# Fitting a nanobody to ribulose-phosphate 3-epimerase

The target is ribulose-phosphate 3-epimerase from the Parcubacteria group. Its site spans helices near both ends of the chain, along with neighbouring strands and loops.

Target sequence: MRLQAYVLTSLTEIIPAILTDSSDKFRELVHKLEFHTGRIHIDIADGDFVPNKTIKGYNDLREIKSSAQFDVHLMVKRPQEVIKEWFNTQAERFIIHAESDVNLNEIIKDIKERNRKVGLSLNPETYVDKIEQYLNEIDFVQFMTVHPGFQGSNFVNEVVDKISAFHKKYPDIMIMCDGGITSETAPKLVKAGASVLVSGSYIVKSQNFKKAIEELNGAILK

Starting nanobody: QVQLQESGGGLVQPGGSLRLSCAASGRTDSIDYMSWFRQAPGKEREFVAVAFWSTGSTFYADSVQGRFTVSRDDAKNTVYLQMNSLKPEDTAVYYCAIRLYRRGSPPLEYWGQGTQVTVSS

Modelled complex:
């Protein structure tokens, strides 16, 4: 009879993203999304690393009562200046841009010493050699598949090849993709080796969040 | 842990019908979806159909659209695959899979042992 089933941690996960400059909208979106997902990705932008500016977010998250887990994507020039505030929240995973003005060894160590997960994010134009020395210390790599900070940015098809080459070279490193996730782009990224797809506007601008998530899952299954 | 028990496979003539069942038991407290895949000899495993638990949405591979119907029985945590107008190219081992939510963790997926479907005169 019995067990031919096994636990797969490498299955593709769809994670909804929140990008907002309103504390009220942030709270509203968390409470709508938490019924449809176990994990929410929070986009934080300081207006310096990228032109857009969001809520600061850590006070907002600290006051949220939710069973969801939270990832924090710091699109900020100097993440070391804000990270300690985020350690006072329930955020589980932190995503630091390799292009940030920070000592990557130090911030990775700081996050890991606080028993949190850390990923490094690469903008579309940044080569993977910028992060190769850290791969044994981090929990995942995030590839931006749009230029960060802008809503409506076009999907950067060239990143798919970068992801595929990275996955072939480092098959055991978890790959997260962020930007332009639709039912058309998601299968390309999964075939390239992505395990996690972060989707913002496709989900949060839809009329039915759960159905949008299911459409993405259905597309990657095909 | 979750155990999947598939049934209903067999030998059928072209144009015939068959109904597969997959019952899930164990810790099934948050089903995301149950799905069917198949694998013919010497070929890679391919998606067939999926039934999502929350909205009841279903999706099908192009090769089976219009011929196969996936359905579910929530009380029994069971998914069915009704296969009509069967063709020799539908010959494969059919696998059931279940995907569970986990808050704060990657989702879990379990697979059944498979059941053989053979379409031959």
């Amino acid at each position: 009879m019995r067990l031919q089933a096994y636990v797969l941690t490498s299955l593709t996960e769809i994670i909804p993203a929140i990008l907002t400059d309103s504390s009220d909208k942030f709270r509203e979106l968390v409470h709508k999304l938490e019924f449809h997902t176990g994990r929410i990705h929070i986009d934080i932008a300081d207006g310096d690393f990228v032109p857009n500016k969001t809520i600061k977010g850590y006070n907002d998250l600290r006051e949220i009562k939710s069973s969801a887990q939270f990832d924090v994507h710091l699109m900020v020039k100097r993440p070391q200046e804000v990270i300690k505030e985020w350690f006072n929240t329930q955020a589980e995973r932190f995503i630091i841009h390799a292009e940030s003005d920070v000592n990557l060894n130090e911030i990775i160590k700081d996050i890991k010493e606080r028993n949190r997960k850390v990923g490094l994010s690469l903008n579309p134009e940044t080569y993977v050699d910028k992060i190769e020395q850290y791969l044994n210390e981090i929990d995942f790599v995030q590839f931006m598949t749009v230029h960060p900070g802008f809503q409506g940015s076009n999907f950067v098809n060239e990143v798919v090849d970068k992801i595929s080459a990275f996955h072939k070279k480092y098959p055991d490193i978890m790959i997260m993709c962020d930007g332009g996730i639709t039912s058309e782009t998601a299968p390309k990224l999964v075939k390239a080796g992505a395990s996690v797809l972060v989707s913002g506007s496709y989900i949060v601008k839809s009329q039915n969040f759960k159905k949008a998530i299911e459409e993405l899952n259905g597309a990657i299954l095909k | 842990q979750v155990q999947l028990q598939e049934s209903g496979g067999g030998l059928v003539q072209p144009g015939g019908s068959l109904r597969l069942s997959c019952a899930a038991s164990g810790r099934t407290d948050s089903i995301d979806y149950m799905s069917w895949f198949r694998q013919a000899p010497g070929k890679e495993r391919e998606f067939v159909a999926v039934a999502f638990w929350s909205t009841g949405s279903t999706f099908y591979a192009d090769s089976v659209q219009g011929r196969f119907t996936v359905s579910r029985d929530d009380a029994k945590n069971t998914v069915y695959l009704q296969m009509n107008s069967l063709k020799p190219e539908d010959t494969a081992v059919y696998y059931c899979a279940i995907r569970l939510y986990r808050r704060g963790s990657p989702p879990l997926e379990y697979w059944g042992q498979g059941t053989q479907v053979t379409v031959s005169s």

All structures and binding outcomes here are computed predictions, not measurements. Numbering runs sequentially along each chain, without an antibody scheme. Each variant is built on and compared with the template, the best design so far.

Initially, the binder's CDR2 loop, Y33 and F47 meet the target's C-terminal region, while CDR3 reaches the N-terminal helix and nearby residues.

## Variant 1

Q: What happens to binding when the nanobody carries E109L?

A: Binding probably improves. In CDR3, E109 rests against target L8 and L11. Leucine retains L11 and adds a backbone hydrogen bond to target T9, while neighbouring residues gain contacts and some hydrogen bonds elsewhere disappear. This nonpolar patch plausibly prefers leucine to a charge. E109L joins the template.

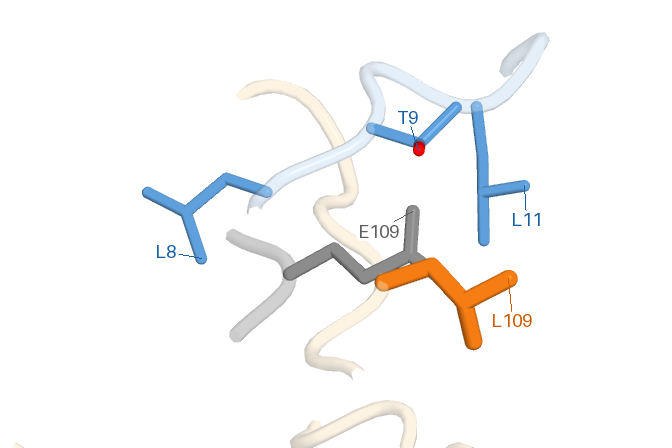
E109L beside target L8, T9 and L11, with the old side chain gray, the new one orange and target residues blue. Here and below, any dashes link polar atoms that lie close in one sampled model; the description keeps to bonds found in a majority of the models.

## Variant 2

Q: What is the call on Y33F: keep, cut or indifferent?

A: Cut; predicted binding worsens sharply. Y33 in CDR1 lies against target L221, and with phenylalanine the binder cannot be placed reliably. Only the hydroxyl is removed, suggesting that it matters, though the L221 contact does not explain why.

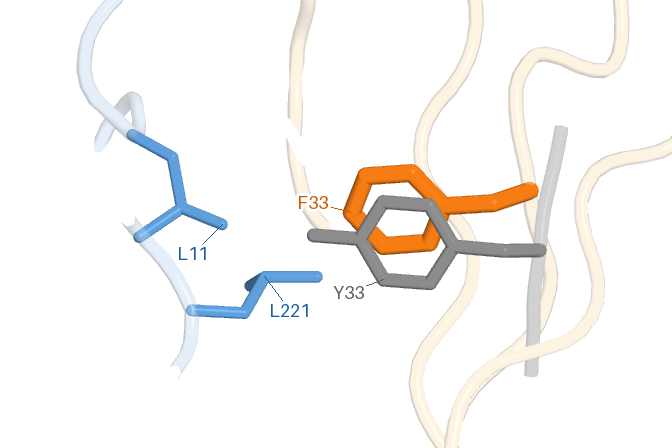
Y33F with target L11 and L221.

## Variant 3

Q: Is it fair to say that S105G outperforms the template?

A: Yes, predicted binding is far better. S105 in CDR3 has no stable contact, and glycine only grazes target E13, R39 and Q69. The binder shifts, however: framework F37 and R45 reach target Y6, and binder R99 hydrogen-bonds to the backbone of target S10, while binder positions 107–109 give up some contacts. Glycine's small size and flexibility may permit this repositioning. S105G is carried forward.

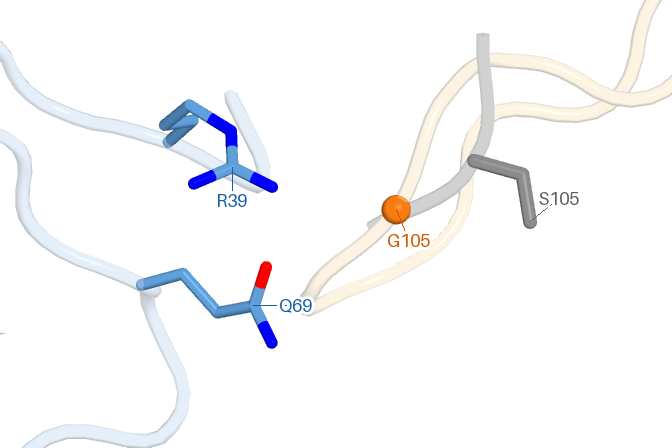
S105G near target R39 and Q69.

## Variant 4

Q: How does F52Q alter recognition of the target?

A: Modelled recognition worsens greatly. F52 in CDR2 covers target E214, N217 and G218, whereas glutamine yields no dependable binding arrangement. Lacking a side chain, G218 probably leaves a flat patch that suits an aromatic ring.

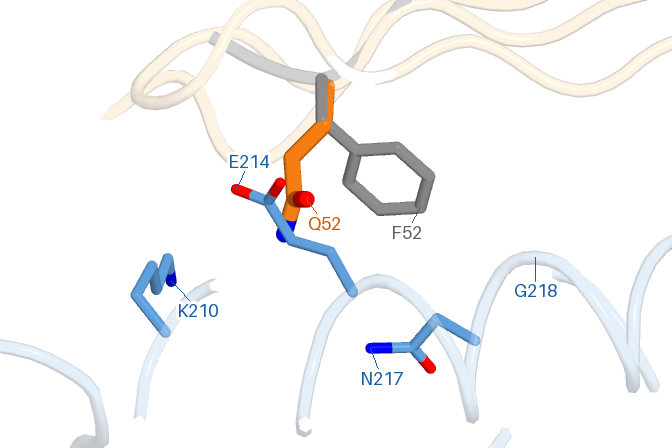
F52Q overlaid on the template's pose, with target K210, E214, N217 and G218.

## Variant 5

Q: Does R102S bring stronger binding than the template's?

A: No; predicted binding stays about level. R102 in CDR3 only brushes target G38, so little seems lost when serine makes no lasting contact. Binder Y101 gains a hydrogen bond to target K210 without evident benefit. The template stands.

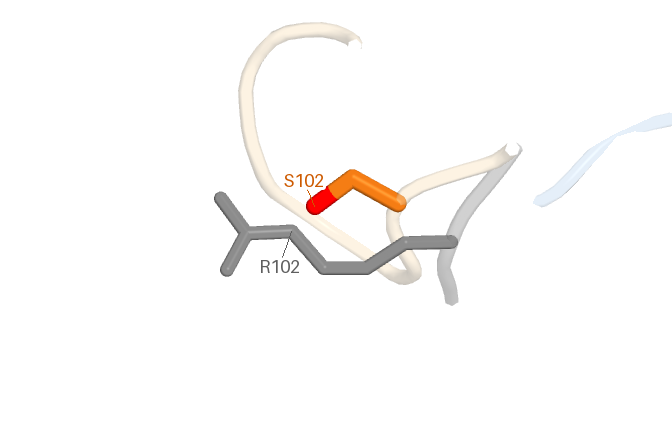
R102S, with no target residue near enough to draw.

## Variant 6

Q: How does L109E fare against the template?

A: It is predicted to fare far worse. Leucine touches target S10 and L11; the restored glutamate keeps only L11. The framework contacts with target Y6 disappear, as does binder R99's bond to S10. This supports a nonpolar preference at this CDR3 position, and L109 stays.

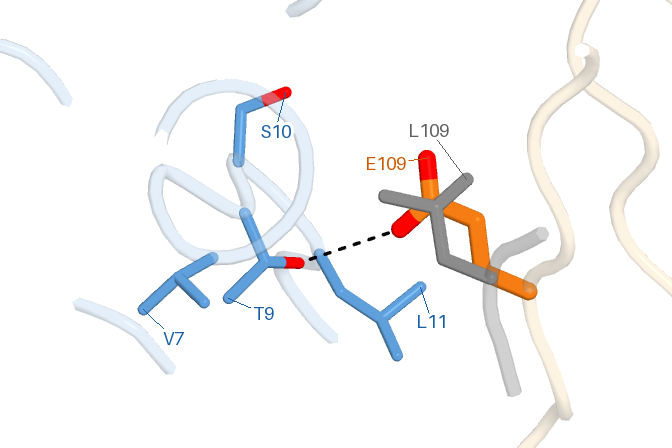
L109E beside target V7, T9, S10 and L11.

## Variant 7

Q: What happens to binding with F52R+F59K+R103N?

A: Binding probably deteriorates severely. In the template, CDR2's F52 and F59 both lie against target E214 and G218, while CDR3's R103 meets target S67. The variant has no convincing placement. Positive charges near E214 apparently cannot replace the rings, although no single substitution can be blamed. None is kept.

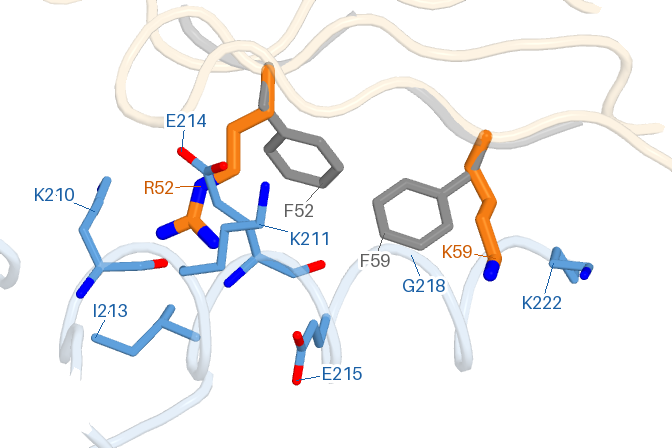
F52R+F59K overlaid on the template's pose, near target E214, E215, G218 and K222.

## Variant 8

Q: Keep, cut or indifferent: which is it for Y33N?

A: Cut; expected binding is much weaker. In this template, Y33 hydrogen-bonds to the backbone of target S10 while touching L221, bridging both helices. With asparagine, no reliable complex emerges. It is polar but probably too short to do both jobs.

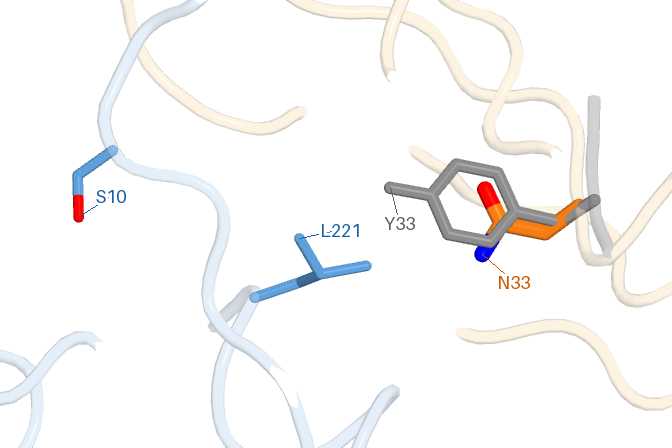
Y33N with target S10 and L221.

## Variant 9

Q: Is it accurate to say that Y33I+R99M+G105H outperforms the template?

A: No, it is predicted to underperform by a wide margin. I33 loses tyrosine's contacts. In CDR3, M99 merely touches target L11, where arginine hydrogen-bonds to N217 and the backbone of S10 and T12, and H105 makes no stable contact. The binder shifts and loses target Y6. The missing hydrogen bonds plausibly contribute, but the substitutions' effects cannot be separated. The template is unchanged.

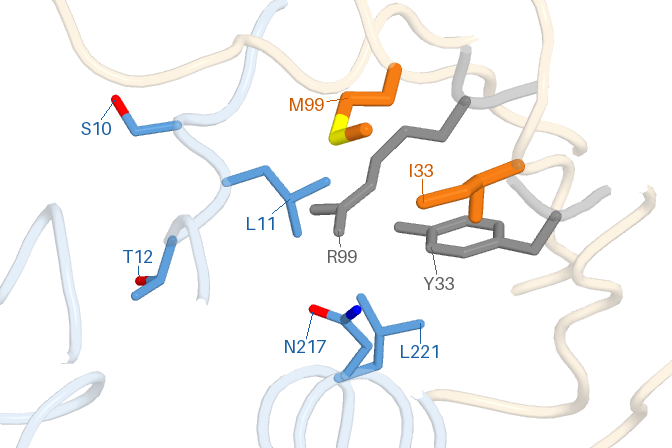
Y33I+R99M among target S10, L11, T12, N217 and L221.

## Variant 10

Q: How does T55Y+Y101F+L108R alter recognition?

A: Predicted recognition improves. In CDR2, Y55 gives up threonine's side-chain hydrogen bond to target E214 but keeps K210 and K211 and reaches N208. The backbones of binder S54, G56 and S57 gain hydrogen bonds to E214.

In CDR3, Y101 only skims target F35, whereas F101 settles against T37 and G38. Position 108 has no stable contact before or after. Either new ring could help, but neither is tested alone. All three substitutions enter the template.

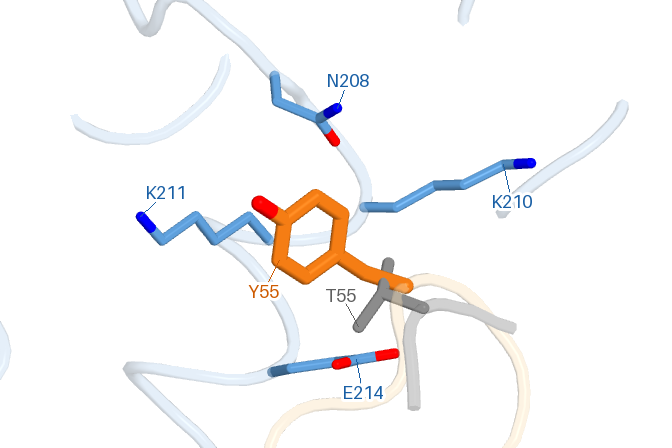
T55Y beside target N208, K210, K211 and E214.

## Variant 11

Q: Does F59N bring about stronger binding?

A: No, computed binding weakens. F59 in CDR2 spreads across target E214, E215 and G218, while asparagine touches only K222. Binder D62 gains a salt bridge to K222, but binder S54 loses its backbone bond to E214. The new charge pair seemingly cannot repay the lost packing, so F59 stays.

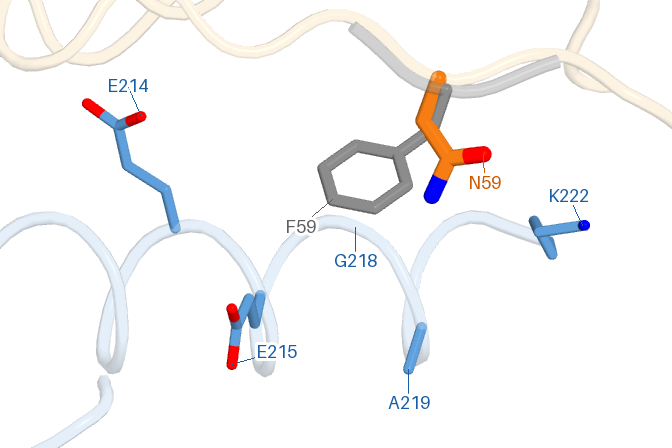
F59N near target E214, E215, G218 and K222.

## Variant 12

Q: How does F52L fare?

A: Far worse, by prediction. Leucine keeps target E214 but loses N217 and G218. Binder G56 and S57 lose their hydrogen bonds to E214, although S54 and Y55 gain bonds to the target. Hydrophobicity alone appears insufficient here, and F52 remains.

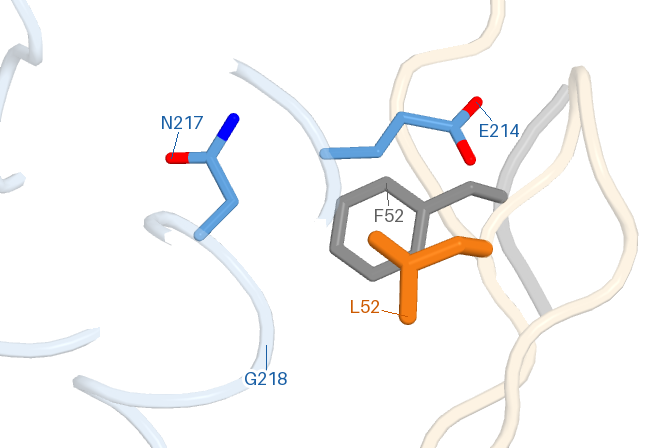
F52L with target E214, N217 and G218.

## Variant 13

Q: What happens to binding when the nanobody carries F52I?

A: Binding probably deteriorates sharply. Replacing the ring over target E214, N217 and G218 with branched isoleucine leaves no trustworthy pose. Together with glutamine and leucine, this suggests a need for a broad, flat side chain. The template keeps F52.

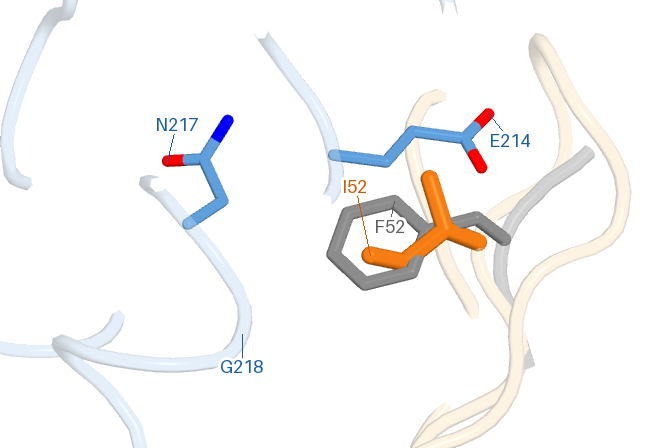
F52I overlaid on the template's pose, with target E214, N217 and G218.

## Variant 14

Q: What is the call on W53Y: keep, cut or indifferent?

A: Indifferent; predicted binding is essentially flat. W53 in CDR2 has no persistent contact, and tyrosine only grazes target E214, so this side chain probably contributes little. W53 stays.

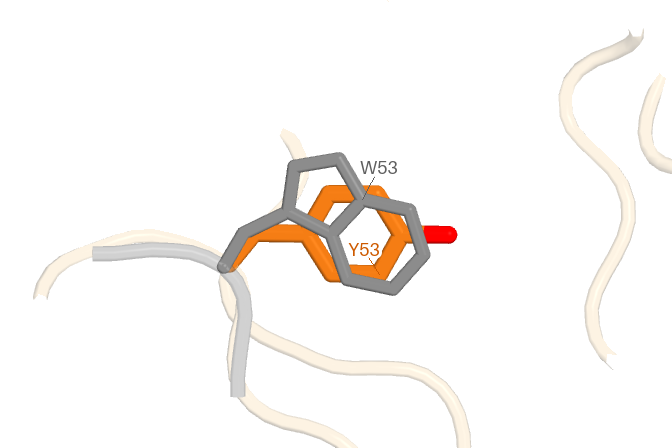
W53Y, with no target residue close enough to show.

## The final design

The best design is variant 10, carrying T55Y+Y101F+S105G+L108R+E109L. Its modelled interface is confident, and its predicted binding is far better than the starting nanobody's.

Final sequence: QVQLQESGGGLVQPGGSLRLSCAASGRTDSIDYMSWFRQAPGKEREFVAVAFWSYGSTFYADSVQGRFTVSRDDAKNTVYLQMNSLKPEDTAVYYCAIRLFRRGGPPRLYWGQGTQVTVSS

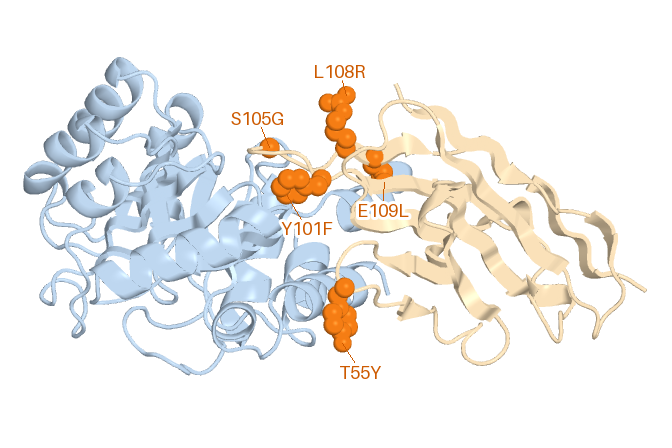
The final complex, with the target pale blue, the binder pale orange and substituted side chains as orange spheres.

## What this target wants

The predictions favor aromatic binder residues along the target's C-terminal helix: F52 and F59 around G218, and Y33 bridging L221 and the S10 backbone. Target E214 is held by hydrogen bonds from binder positions 54–57, largely through their backbone.

In CDR3, they favor nonpolar L109 beside target L11 and glycine at 105, which accompanies framework packing on target Y6. Binder R99 supplies hydrogen bonds, and Y55 and F101 extend the packing, though each is tested only in combination.

Binder positions 53 and 102 tolerate the substitutions tried. The predictions argue against removing Y33's hydroxyl or ring, replacing F52 with a polar or aliphatic side chain, shrinking F59 to asparagine, or putting glutamate at 109.